A binder for this galectin site has to pair with exposed β-strands, satisfying their backbone hydrogen-bonding groups while accommodating a mixture of aromatic, aliphatic and charged side chains. The starting point is an 82-residue minibinder. All structures and binding effects described here are computed, and none is measured.

Target sequence: MASRFVLVKADVHCSWSKAPPRYRVYVNDELFAERTWIWRDVYLEENLQITADVGDYVISFHLIKPHRAELRVENVRVDIGPGHIVNGSTLRITE

Starting binder: GLEAEVSRTEDEDGNLSVDLLEVVIRNDGEPLAIVTVVRKESSLRIRISEFSLKIEGPTVESTPDRVRVELRDGSRLEVDLQ

Backbone model:
């Protein structure tokens, strides 16, 4: 199986009121990244650079211990490389 | 100026992890970003995460070995985690 490079982008929005929440990004249940959302009135463009074999990779985002915080992820997409997003959240790397 | 502080952080179960490093990035003493670097071996051959804050925010790139920050004015910080 030949490795392929893909760049996945996603637009992440978070609202919070009391304490900055943390959110995590997983790829096939492996923790890929975690961030503390310390910002207000912005959104974040995630850029995930992945080199992996042809196949399907589930990308998920979720808040850790949310308390009145809300995370919204939009426009999950492949910007570079041989792949596309299936069902809004699965990266399918192709030949 | 840009500064970084590196410390251990909790894993997904809430336990202090040997594989996770928290990096707090400050500009002139103000927190700019707080990111966690995952240093575990992975089935993915390359894991680089980058994000940009839309509306005049920094760009932050992280790999298991480093964190790099760039401000819109061109100021840069790189932290080697080895």

In the starting model, the binder's third strand pairs with target E34 and T36. Its fourth strand and adjoining loops run along target residues 43–51. Target residues are always labelled as such, and all others belong to the binder.

## Variant 1: L20→M + L32→F + I46→L

Against the starting design, the L20→M + L32→F + I46→L variant loses on predicted affinity. Originally, L20 grazes target L31, the L32 backbone hydrogen-bonds to target W39, and loop residue I46 rests on target T51. The variant has no reliable modelled pose, so the loss cannot be traced to one mutation. The starting design remains the current lead.

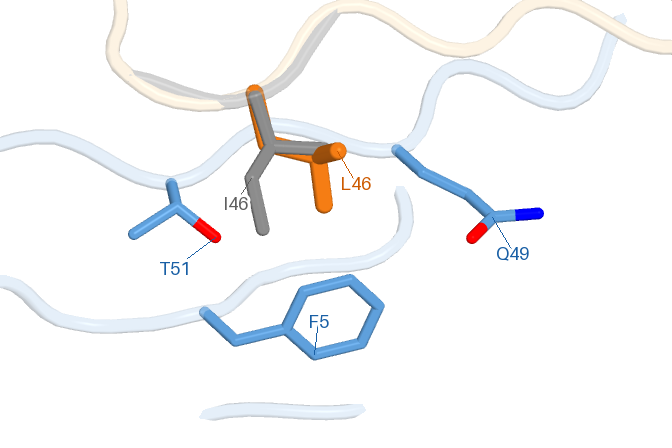
I46→L beside target F5, Q49 and T51, with the old side chain gray, the new one orange and target residues blue. The close-ups each come from a single predicted structure, whose polar contacts are dashed; the text follows the consensus of the predictions, so the two can differ.

## Variant 2: F51→A

F51→A is a predicted gain for binding. On strand 4, the phenylalanine lies against target R35, W39, L44 and E46, whereas alanine only brushes this patch. Nearby contacts rearrange: P31 meets target I38, and I34 trades its pairing with target T36 for packing on target R35 and W39. The benefit may come from this resettling once the ring is gone. The variant becomes the current lead.

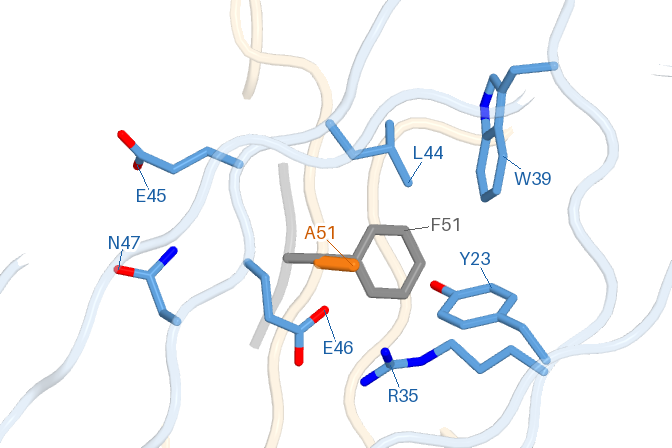
F51→A among target R35, W39, L44 and E46.

## Variant 3: I46→S + A51→F + P58→L

Owing to I46→S + A51→F + P58→L, the complex is predicted to strengthen. Serine replaces hydrophobic contact with a hydrogen bond to target T51, a reasonable match for a hydroxyl-bearing partner. F51 regains its old contacts, and L58 on strand 5 just reaches target W39. I34 pairs with target T36 again, and E12 gains a salt bridge to target R24. All three mutations are carried forward, with their separate contributions unresolved.

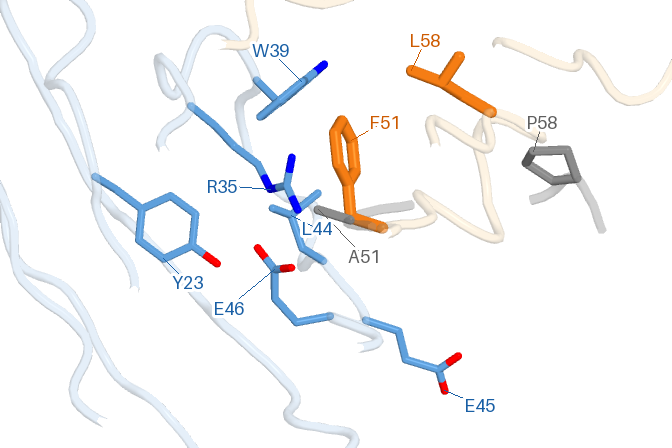
A51→F + P58→L with target R35, W39, L44 and E46.

## Variant 4: A33→L

Mutation A33→L leaves predicted binding weaker than in the current lead. Both side chains at this strand 3 position only skim target I38 and W39, and S46 loses its hydrogen bond to target T51. The added bulk may disturb the binder's seating without burying useful surface. Alanine stays.

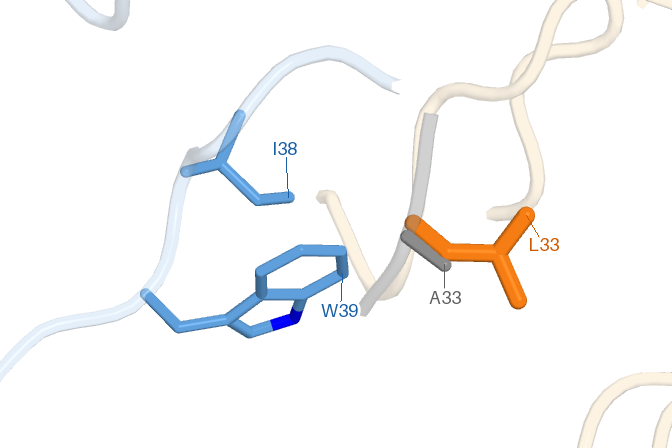
A33→L near target I38 and W39.

## Variant 5: V35→F

Against the current lead, the V35→F variant wins on predicted affinity. Valine on strand 3 hardly reaches target E34 and R35, but phenylalanine packs against the arginine, and E50 adds contact with target N47. An aromatic face plausibly suits arginine's long chain and flat, charged head. F35 is kept.

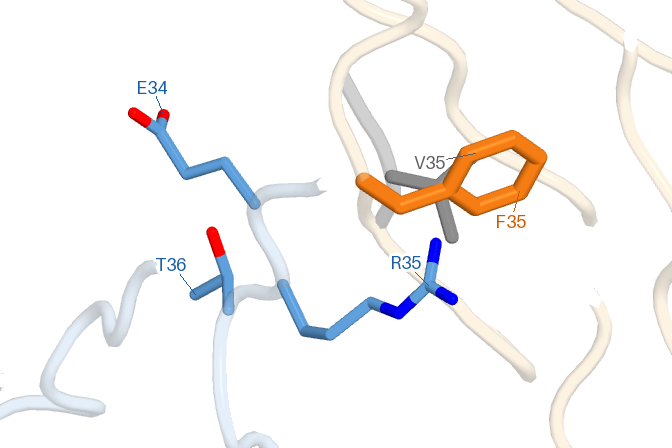
V35→F beside target E34, R35 and T36.

## Variant 6: A33→I + S43→N + E50→D

A33→I + S43→N + E50→D is a large predicted loss for binding. In the current lead, S43 hydrogen-bonds to target E30 and E50 pairs with the backbone of target N47. No trustworthy pose emerges for the variant. Enlarging position 33 is a suspect, given variant 4, but is not isolated here. The set is discarded.

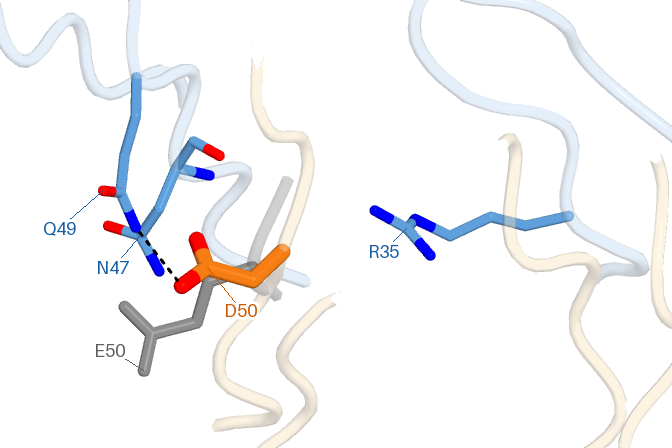
E50→D near target R35, N47 and Q49.

## Variant 7: E22→R + I55→D

With E22→R + I55→D, the modelled complex strengthens. Position 22 on strand 2 has no persistent target contact in either form. Loop residue 55 gives up its packing on target V42, which E56 takes over. These contacts do not readily explain the gain. Both mutations enter the current lead.

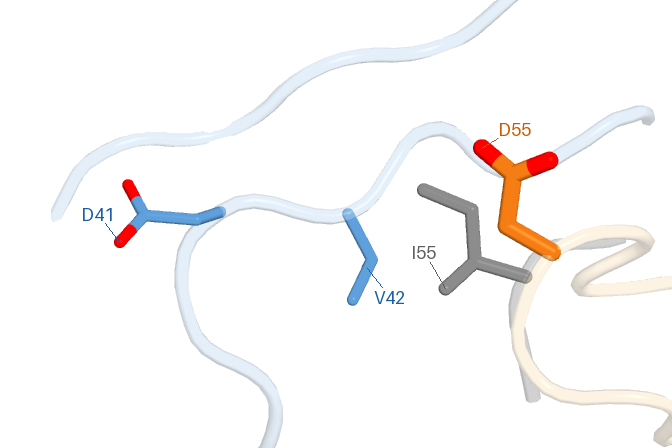
I55→D beside target D41 and V42.

## Variant 8: S52→M

After S52→M, predicted binding is essentially unchanged from the current lead. Either residue pairs strand 4 with target E45 through the backbone, an interaction that needs no particular side-chain group. The salt bridge from E12 to target R24 disappears at no evident cost. Serine is retained.

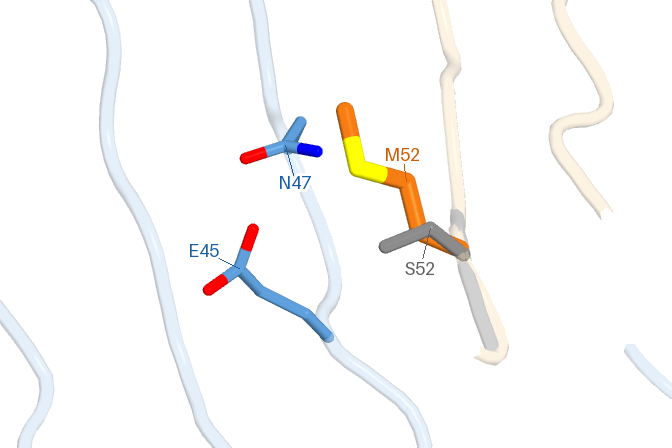
S52→M beside target E45 and N47.

## Variant 9: I48→T + E50→K

The I48→T + E50→K variant roughly ties the current lead on predicted affinity. Position 48 keeps its backbone pairing and packing with target Q49, as does position 50 with target N47. Tolerance of both added polarity and a charge reversal suggests that the main chain does much of the work here. Neither mutation is adopted.

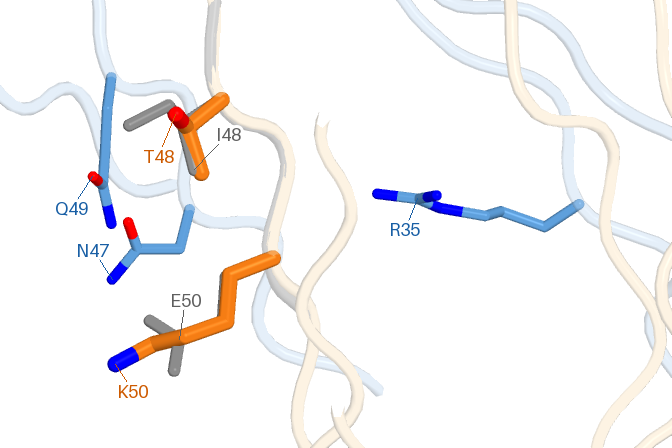
I48→T + E50→K with target R35, N47 and Q49.

## Variant 10: A33→I + S42→L + E50→Q

A33→I + S42→L + E50→Q is expected to be a large loss for binding. I33 now packs on target W39, but L42 replaces a hydrogen bond to target E30 with nonpolar contact, a poor match for a carboxylate. Q50 loses the backbone pairing with target N47. Any of these changes could contribute, and the current lead stands.

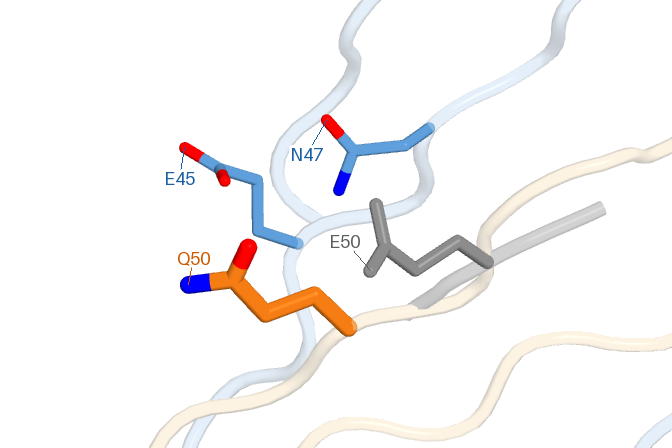
E50→Q near target E45 and N47, with the old binder laid onto the new pose.

## Variant 11: E12→D

With E12→D, the complex is predicted to hold about as well as before. The shorter acid in this loop keeps the salt bridge to target R24 but loses the hydrogen bond to target Y26, which therefore seems to contribute little. Glutamate stays.

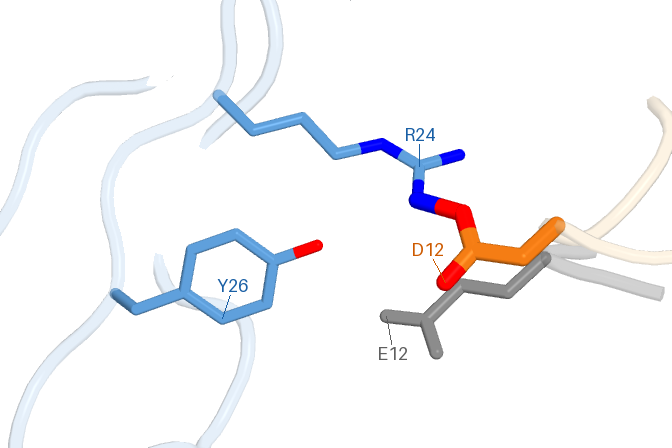
E12→D beside target R24 and Y26.

## Variant 12: V38→M + S43→R + T63→D

Mutations V38→M + S43→R + T63→D improve predicted binding over the current lead. Valine on strand 3 contacts only target L31, while the longer, flexible methionine also covers target F32 and A33. R43 gives up serine's hydrogen bonds to target E30, and position 63 makes no lasting contact before or after.

The loop also shifts: L44 takes over from R45 in backbone pairing with target T51 and packs on target A52, while R45 moves onto target F32. E12 loses its salt bridge. Broader hydrophobic coverage and the new pairing are both plausible causes of the gain. All three mutations are carried forward.

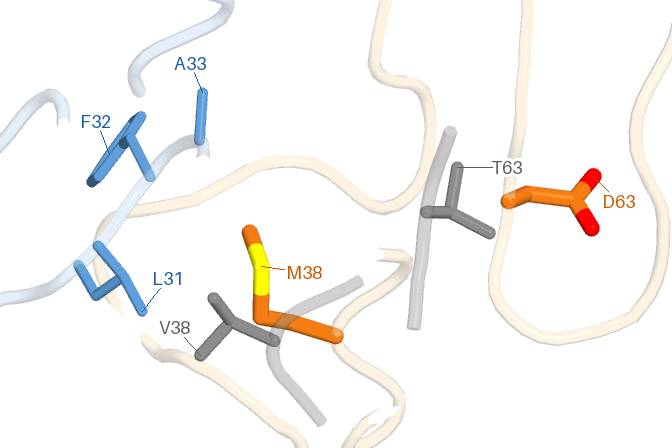
V38→M + T63→D, shown with target L31, F32 and A33.

## Variant 13: E12→D + S52→V

Against the current lead, the E12→D + S52→V variant loses on predicted affinity. D12 exchanges the hydrogen bond to target Y26 for a salt bridge to target R24, and V52 still pairs with target E45. The loop slips back, however, with R45 replacing L44 opposite target T51. E12→D was neutral in an earlier lead, which casts suspicion on valine without isolating it. Both are dropped.

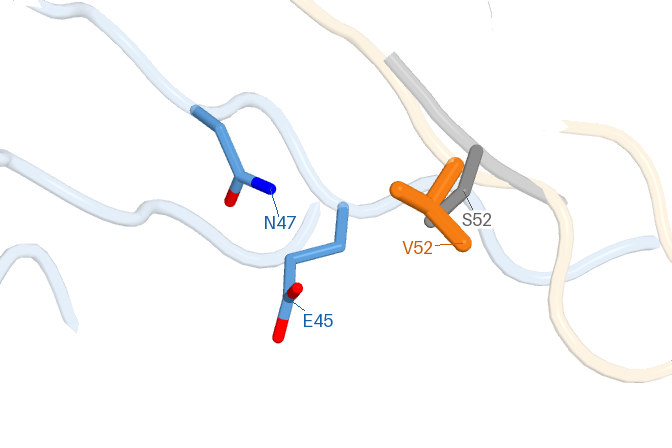
S52→V beside target E45 and N47.

## Variant 14: F35→I + I48→M + D55→L

F35→I + I48→M + D55→L is a large loss for modelled binding. I35 hardly touches target R35, and L55 loses the contact with target V42 that D55 makes in the current lead. M48 adds backbone pairing with target Q49, while S46 stops packing there. Removing the ring is a likely contributor, in line with variant 5. None is kept.

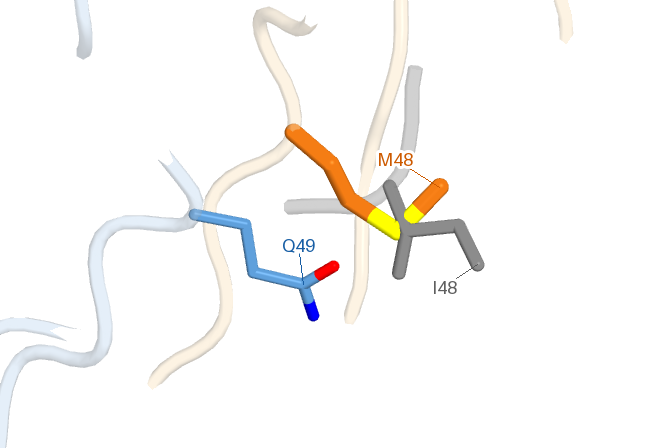
I48→M beside target Q49.

## Variant 15: E12→Q + M38→Y + I48→Y

Owing to E12→Q + M38→Y + I48→Y, the complex is expected to weaken. Q12 moves from target Y26 to target R22. Y38 covers the same residues as methionine, but Y48 largely disengages from target Q49, and T36 loses packing on target E34. The rigid rings may fit these paired strands poorly, although the effects are not separable. The current lead is retained.

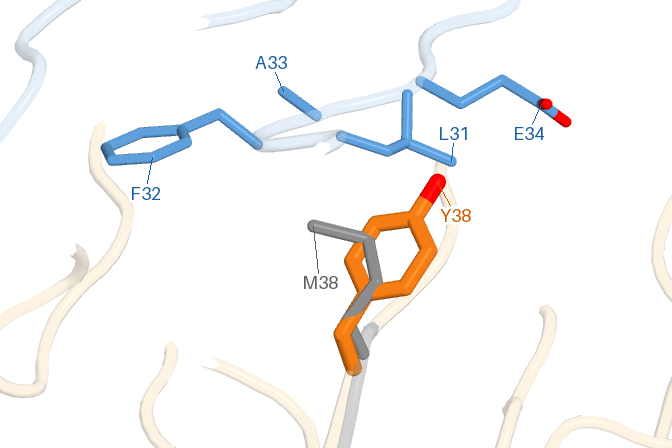
M38→Y against target L31, F32, A33 and E34.

## Variant 16: F35→W + E50→N + L53→I

Mutations F35→W + E50→N + L53→I weaken predicted binding relative to the current lead. W35 still lies on target R35, and N50 adds packing to its pairing with target N47. On strand 4, I53 keeps leucine's contacts with target W39 and L44 and reaches target V42, which E56 leaves. The contacts offer no clear reason for the loss, and the set is not adopted.

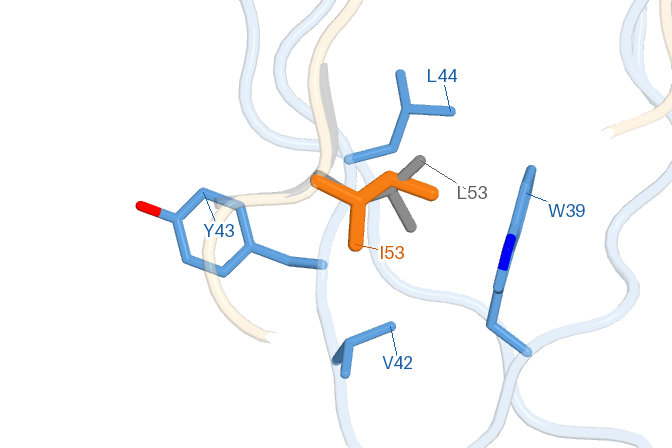
L53→I among target W39, V42, Y43 and L44.

## Final design and site preferences

Variant 12 is the best overall, with a confidently modelled interface and far better predicted binding than the start. It carries E22→R + V35→F + V38→M + S43→R + I46→S + I55→D + P58→L + T63→D.

Final binder: GLEAEVSRTEDEDGNLSVDLLRVVIRNDGEPLAIFTVMRKESRLRSRISEFSLKDEGLTVESDPDRVRVELRDGSRLEVDLQ

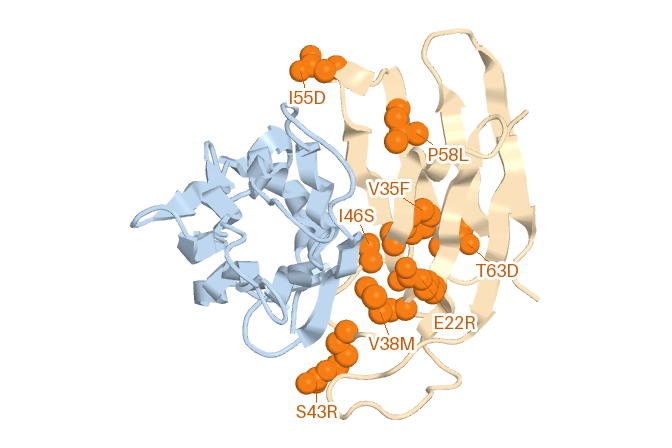
The whole final complex, with the target pale blue, the binder pale orange and side chains that differ from the start as orange spheres.

The predictions favor a binder that pairs backbones along two stretches: I34 and T36 with target T36 and E34, and L44, S46, E50 and S52 with target T51, Q49, N47 and E45. The clearest side-chain preference is phenylalanine at 35, against target R35. Methionine at 38 over target residues 31–33, a small polar residue at 46 and aspartate at 55 belong to favorable combinations, without individual proof.

Leucines 44 and 53 cover hydrophobic patches around target F32 and W39, while S42 and K54 supply polar partners for target E30 and E45. F51 fills the patch by target L44, though alanine was favored there in the starting background. Positions 12, 48, 50 and 52 each tolerate some substitution.

The predictions argue against enlarging A33. Less firmly, they disfavor removing the ring at 35, a nonpolar residue at 42, tyrosines at 38 and 48 together, and valine at 52. Added contacts do not by themselves predict tighter binding, so each needs weighing against any strand pairing it displaces.